# Nanobody edits against a Desulfarculaceae response regulatory protein

The surface this nanobody covers is an exposed β-strand with a helix on either side. The target, a response regulatory domain-containing protein from Desulfarculaceae, presents backbone groups and hydrophobic side chains along the strand, while the helices mix nonpolar and charged residues. All structures and outcomes here are model predictions, and none has been checked by experiment.

Target sequence: MTQPLILLVEDDEDIAALYGDVLTGEGMELVLCRSREQARNWLHRTQRRPDLVVLDVRLPDGNGLDLCCELGNMGLGQPHQPVLILSAHGDPRMPILCKQAGASEFMDKMEGLDKLLHNVHKLLP

Starting nanobody: QVQLVESGGGLVQAGDSLRLSCAASGRDSPINTMAWFRQAPGKEREFVAAINLIRGSTYYADSVRGRFTISKDNAKNTVNLRMNSLKSEDTAIYYCAASEIFSGPKASNEASINYWGQGTQVTVSS

Modelled complex:
């Protein structure tokens, strides 16, 4: 049985290291990308699609929701790509924007690691 | 495309120290772990050491633990292998390796390596 593969797209090294430790501690494989472009390039090259994409809205080269939309448009006869959106602080528009982008779920990064694990386990098969 | 360039190899005497460096280029790929492997004449390539580039955690083969130190320089995007108390059995071609996988222990498995350098020769004479 292969471990679940998570693509984490997050430019903050402290958050990336923290989330990376927690997710790998749960027995998951992880690829960390630090920008939309890096994630986009990896997704084009990879032979194994991630079981879940965890994607920060704020990235150094723009809005992560654009990548989320692109994932929904990839439609290669595959099941819909689960995407968990990470946001900073309570933007009241975030629920609507995430749904419009085709995200599976969203969470505020301030909600902590228990919420992260809850959402990840909920979205993994 | 990721390119890995090793440097620092050479001929030394047993008991000496040597430092290898690996420069990585290719900013579009997610390199999360870097490692060193080595291949002695007539033998299969074997794992030496690895470092997670985000956490800084390090991993070593038993044969080099306590003698070799792997480290990173994020500003220069390089990884170094300091080799102390060298033995004749350390003679090999040393390869820099890079993996997209975040977990450092998996980098000890060649199947997890995505990119390889061309190698640099280390020869330890008695």
């Amino acid at each position: 049985m292969t471990q679940p593969l998570i693509l984490l797209v997050e430019d903050d090294e402290d958050i990336a290291a923290l989330y990376g430790d927690v997710l790998t501690g749960e027995g998951m494989e992880l690829v960390l990308c630090r920008s939309r472009e890096q994630a986009r390039n990896w997704l084009h090259r990879t032979q194994r699609r991630p079981d879940l994409v965890v994607l920060d809205v704020r990235l150094p080269d723009g809005n992560g929701l654009d990548l989320c939309c692109e994932l929904g448009n990839m439609g290669l006869g595959q099941p819909h790509q689960p995407v968990l959106i990470l946001s900073a602080h309570g933007d009241p528009r975030m629920p609507i924007l995430c749904k419009q982008a085709g995200a599976s779920e969203f969470m505020d990064k301030m909600e902590g690691l228990d919420k992260l694990l809850h959402n990840v386990h909920k979205l993994l098969p | 495309q990721v390119q890995l360039v090793e440097s620092g190899g050479g001929l030394v005497q047993a008991g000496d120290s040597l430092r290898l460096s690996c420069a990585a280029s290719g900013r579009d790929s997610p390199i999360n772990t870097m490692a060193w492997f080595r291949q002695a004449p007539g033998k299969e390539r074997e794992f030496v050491a690895a470092i997670n580039l985000i956490r800084g955690s390090t991993y070593y083969a038993d044969s080099v633990r306590g003698r070799f130190t792997i480290s990173k320089d994020n500003a220069k995007n390089t990884v170094n292998l300091r080799m102390n108390s060298l033995k004749s059995e350390d003679t090999a071609i040393y390869y820099c390796a890079a993996s997209e996988i975040f977990s450092g222990p998996k980098a000890s498995n060649e199947a997890s390596i995505n990119y390889w350098g061309q190698g640099t020769q280390v020869t330890v004479s008695s």

Numbering runs sequentially along each chain rather than by an antibody scheme, and every edit is to the binder.

At the start, the binder's N32 and F102 hydrogen-bond to the strand backbone at target L32 and L30. Binder I54 and R55 face the helix carrying target A17 and D21, while S29, P30 and E100 meet the other helix, around target Q38, W42 and R45.

## N32Y

N32Y, in CDR1, ranks far worse than the starting design. Asparagine rests against target L32 and hydrogen-bonds to its backbone, whereas with tyrosine the model finds no reliable placement for the nanobody. The ring is probably too bulky for a position so near the strand.

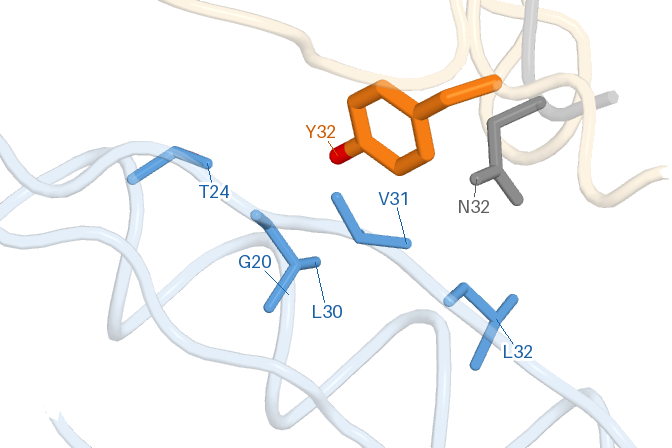
N32Y beside target L30, V31 and L32, with the old side chain gray, the new one orange and target residues blue. Throughout, dashed lines are the polar contacts of just the one model drawn; some don't hold up in repeat predictions, and the text doesn't count them.

## S29T

S29T, also in CDR1, leaves the ranking about the same. Serine takes part in a backbone hydrogen bond with target Q38, while threonine only grazes Q38 and R45. That bond appears to contribute little, and serine stays.

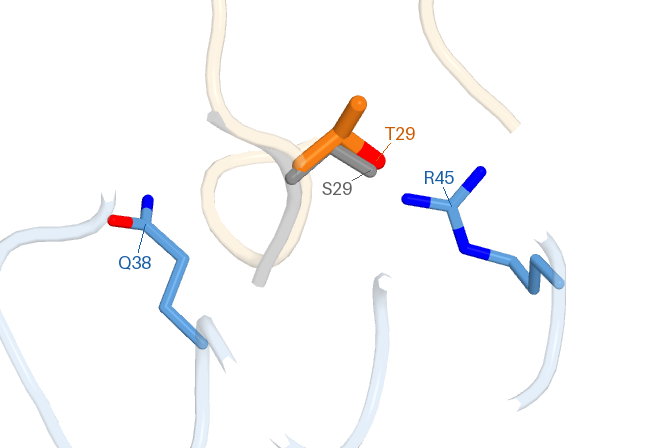
S29T with target Q38 and R45.

## I54L

I54L, in CDR2, comes out ahead in the prediction. Isoleucine lies against target A17 and L32. Leucine trades L32 for E13 and A16, keeping A17, and the binder's F102 picks up the contact with L32. Moving the side chain's branch outward may give a better fit along the helix in this setting. The edit is carried forward.

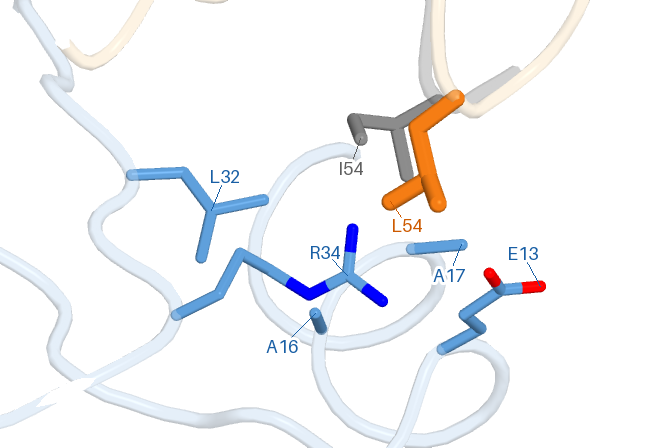
I54L with target E13, A16, A17 and L32.

## S108P

S108P, in CDR3, is predicted to bind better than the best design so far. Neither residue makes lasting contact with the target. Elsewhere in the loop, P105 settles against target T24, and K106 loses a hydrogen bond to target Q3. Proline restricts the backbone, so the benefit may come indirectly from loop shape. It is kept.

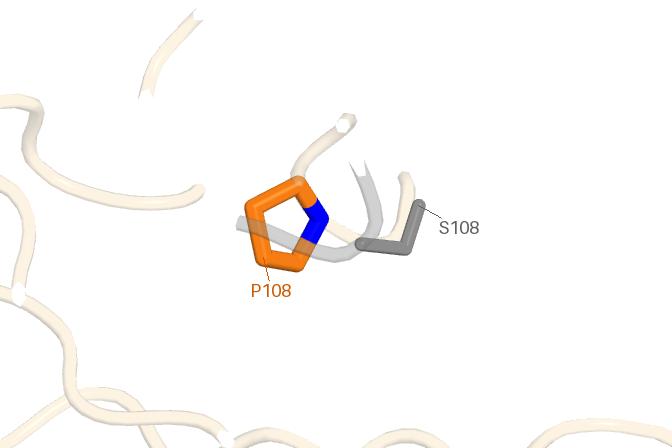
S108P, with no target residue near enough to be drawn.

## L54V+R55L+P105A

Together, L54V+R55L+P105A rank better and become the best design so far. In CDR2, valine withdraws from the helix and rests on target L32. Leucine at 55 gives up arginine's salt bridge to target D21 and lies across A17, G20 and D21. Alanine and glycine leave a shallow patch on a helix that a nonpolar side chain can cover, which may compensate for the lost charge pair.

In CDR3, A105 lacks proline's contact with target T24. F102 now reaches T24 in place of target L32, and I101 gains contact with target L5 and E29. This trial cannot apportion credit among the edits.

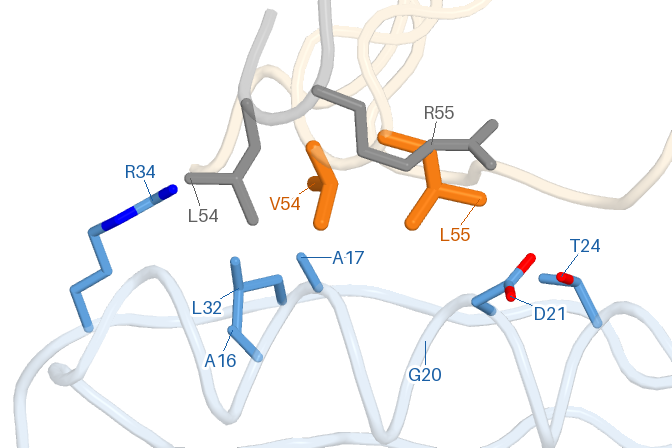
L54V and R55L with target A17, G20, D21 and L32.

## G104P

With G104P in CDR3, the design comes out behind in the prediction. Glycine only brushes target T24, whereas proline presses against T24, G27 and M28. Binder I101 also gains target V31, and S103 forms a hydrogen bond to target E29. These added contacts do not explain the decline. The loop may need a backbone shape that proline cannot readily adopt, and glycine stays.

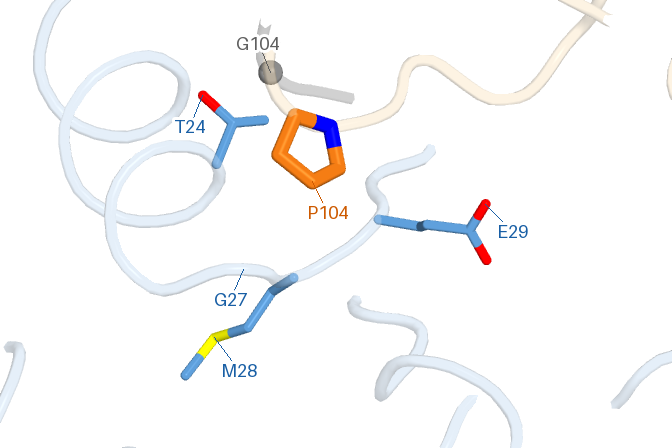
G104P with target T24, G27 and M28.

## D28N+L55R+F102S

D28N+L55R+F102S ranks far worse than the best design so far. Position 28, in CDR1, remains at the fringe near target Q38 and N41. Arginine at 55 restores the salt bridge to target D21 and hydrogen-bonds to T24, but leaves A17 and G20.

Serine at 102 keeps the backbone hydrogen bond to target L30 while losing the ring's packing against G20, T24 and L30. Binder I101 also loses target L5. Reduced nonpolar coverage is a plausible cause, though no single edit can be blamed, and none is kept.

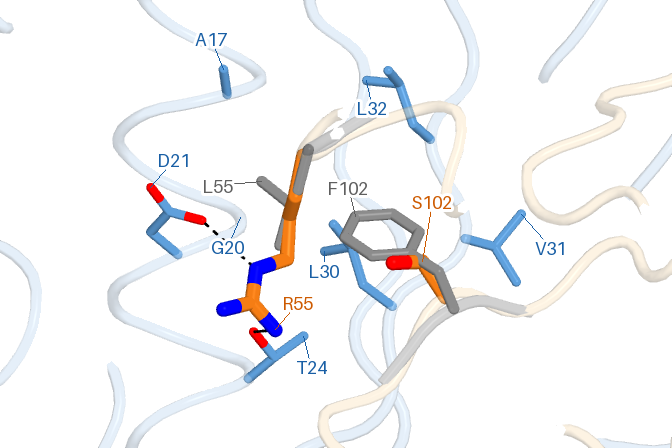
F102S and L55R with target A17, G20, D21, T24 and L30.

## S29N

S29N makes no appreciable difference to the ranking. Asparagine replaces the backbone hydrogen bond involving target Q38 with a hydrogen bond to R45. Neither polar contact seems preferable, so serine remains.

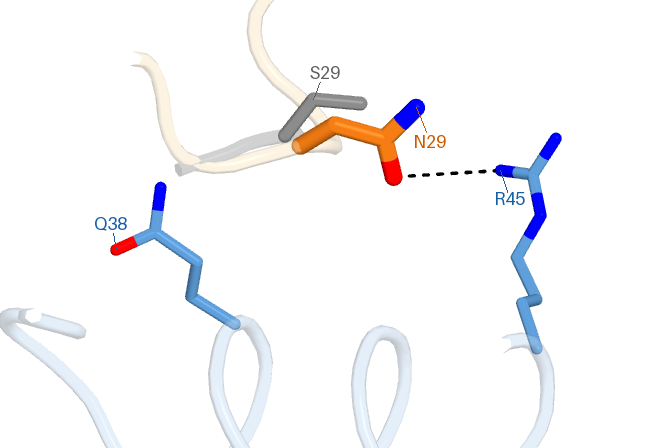
S29N with target Q38 and R45.

## F102L

F102L, in CDR3, is predicted to bind far worse. Leucine retains contact with target T24 and L30, including the backbone bond, but does not reach G20. Other binder residues lose contacts too: L55 with target G20, I101 with L5, and S103 with E29.

Hydrophobicity alone therefore seems insufficient. A broad, flat ring can probably fill the space left by the target's glycine and seat the neighboring residues, which neither leucine nor serine would do. Phenylalanine stays.

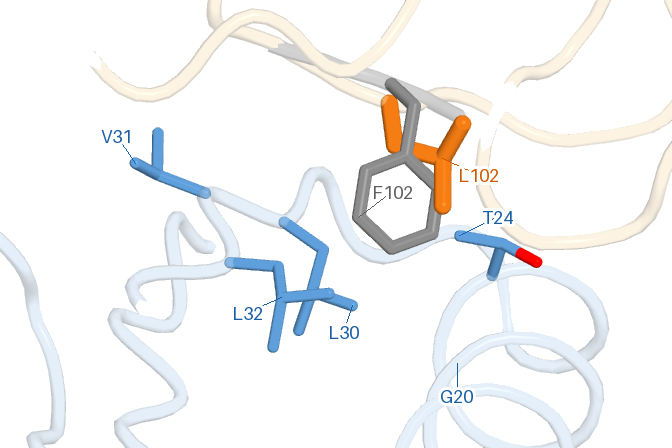
F102L with target G20, T24 and L30.

## S29D+N32Q+G104A

The combination S29D+N32Q+G104A falls far behind in the prediction and is dropped. Aspartate at 29 exchanges the bond with target Q38 for a salt bridge to R45. Glutamine at 32 preserves the hydrogen bond to the backbone of target L32 and adds contact with V31. Alanine at 104, like glycine, only skims target T24.

In CDR2, V54 gains target A17 while L55 loses G20. The longer glutamine might shift the nanobody's seating, but its effect cannot be separated from the other edits.

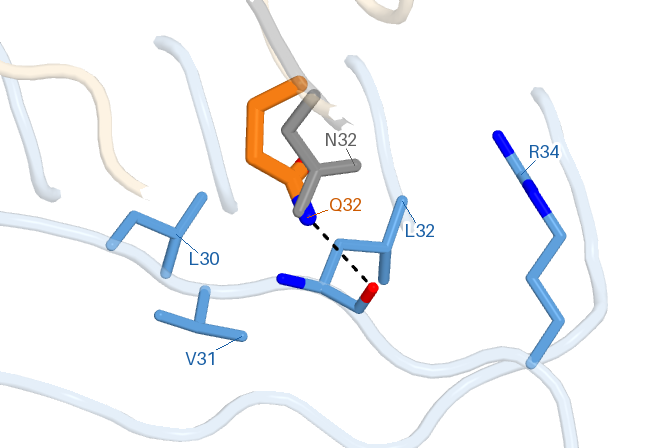
N32Q with target L30, V31 and L32.

## N32W

N32W ranks far worse. Tryptophan spreads over target L30, V31 and L32, hydrogen-bonding to the backbone of L30 instead of L32. Binder V54 gains target A17, but L55 and F102 both lose G20, and F102 no longer packs against L30. The large ring appears to make its contacts at the expense of F102, so asparagine is retained.

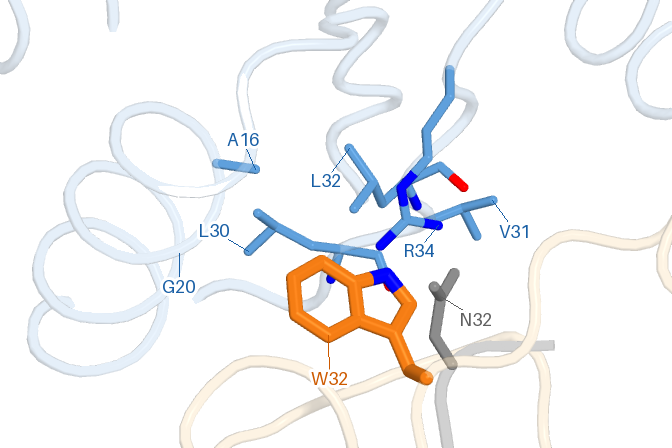
N32W with target G20, L30, V31 and L32.

## N32L

N32L also comes out far behind in the prediction. Leucine contacts target L30, V31 and L32, but its side chain cannot hydrogen-bond to the strand. Binder L55 and F102 lose the same packing as with tryptophan, although V54 gains target A17 and S103 bonds to target E29.

Leucine is close to asparagine in size, so bulk is unlikely to be the whole story. The position seems to need a side chain that is both short and polar, and asparagine stays.

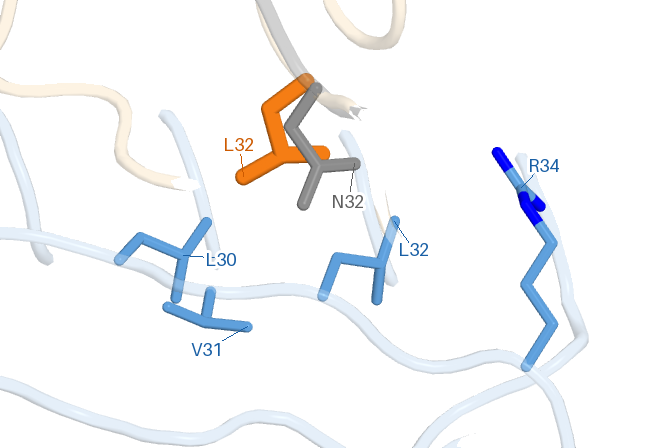
N32L with target L30, V31 and L32.

## S29T

Tried on the current best design, S29T ranks about level with it. This time threonine preserves the backbone hydrogen bond with target Q38. Its extra methyl group brings no evident benefit with or without that bond, and it is not adopted.

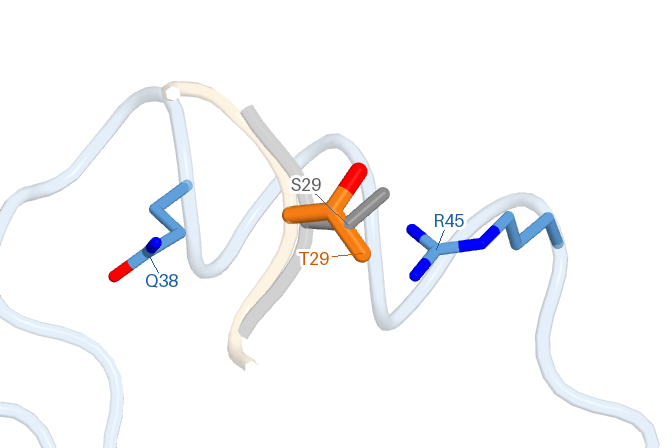
S29T with target Q38 and R45.

## V54L

V54L is predicted to bind worse. Leucine keeps valine's contact with target L32 and adds A16 and A17, but the binder's N32 loses its hydrogen bond to the strand. That loss may outweigh the added packing.

Leucine outranked isoleucine earlier, so the preference could reflect both side-chain shape and the surrounding edits. In this background the smaller valine is favored and stays.

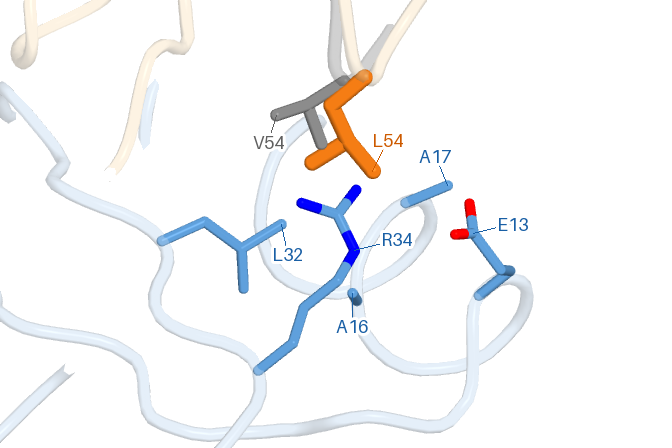
V54L with target A16, A17 and L32.

## S29A

S29A leaves the prediction essentially unchanged. Alanine has no hydroxyl, yet the hydrogen bond with target Q38 persists, as expected for one made through the binder's backbone. The side chain appears to matter little, and serine is retained.

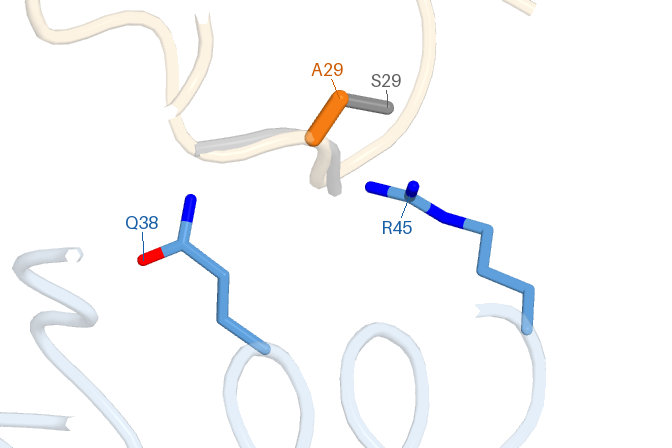
S29A with target Q38 and R45.

## The resulting design

The best design overall comes from the L54V+R55L+P105A trial and differs from the start by I54V+R55L+P105A+S108P. It ranks far better than the starting nanobody, and its interface is modelled with confidence.

Final nanobody: QVQLVESGGGLVQAGDSLRLSCAASGRDSPINTMAWFRQAPGKEREFVAAINLVLGSTYYADSVRGRFTISKDNAKNTVNLRMNSLKSEDTAIYYCAASEIFSGAKAPNEASINYWGQGTQVTVSS

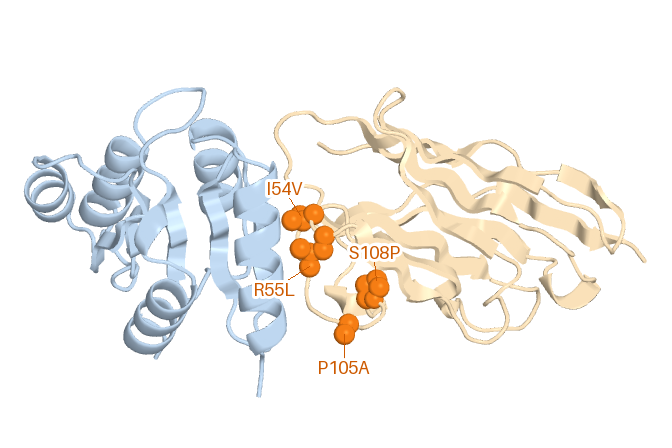
The whole final complex, with the target pale blue, the binder pale orange and side chains that differ from the start as orange spheres.

## What this target wants from a binder

The predictions favor a binder that hydrogen-bonds to the exposed strand and covers the neighboring helix with nonpolar side chains. The clearest preferences are a short amide at binder position 32, bonded to the backbone of target L32, and an aromatic ring at 102, lying over target G20, T24 and L30.

In CDR2, they favor a compact valine at 54 against target L32. Leucine at 55 covers target A17, G20 and D21, although it was only tested alongside other edits. In CDR3, glycine is preferred to proline at 104, while proline helps at 108, away from the interface. Position 29 tolerates serine, threonine, asparagine and alanine about equally.

The remaining contacts come from positions that were never varied. Binder P30 nests among target V31, C33, Q38 and W42, and E100 hydrogen-bonds to W42 and pairs with R45. Binder I101 covers target L5 and E29, with S103 also against E29.

The predictions argue against bulky or nonpolar residues at 32, smaller replacements for F102, and added contacts that unseat either of these residues.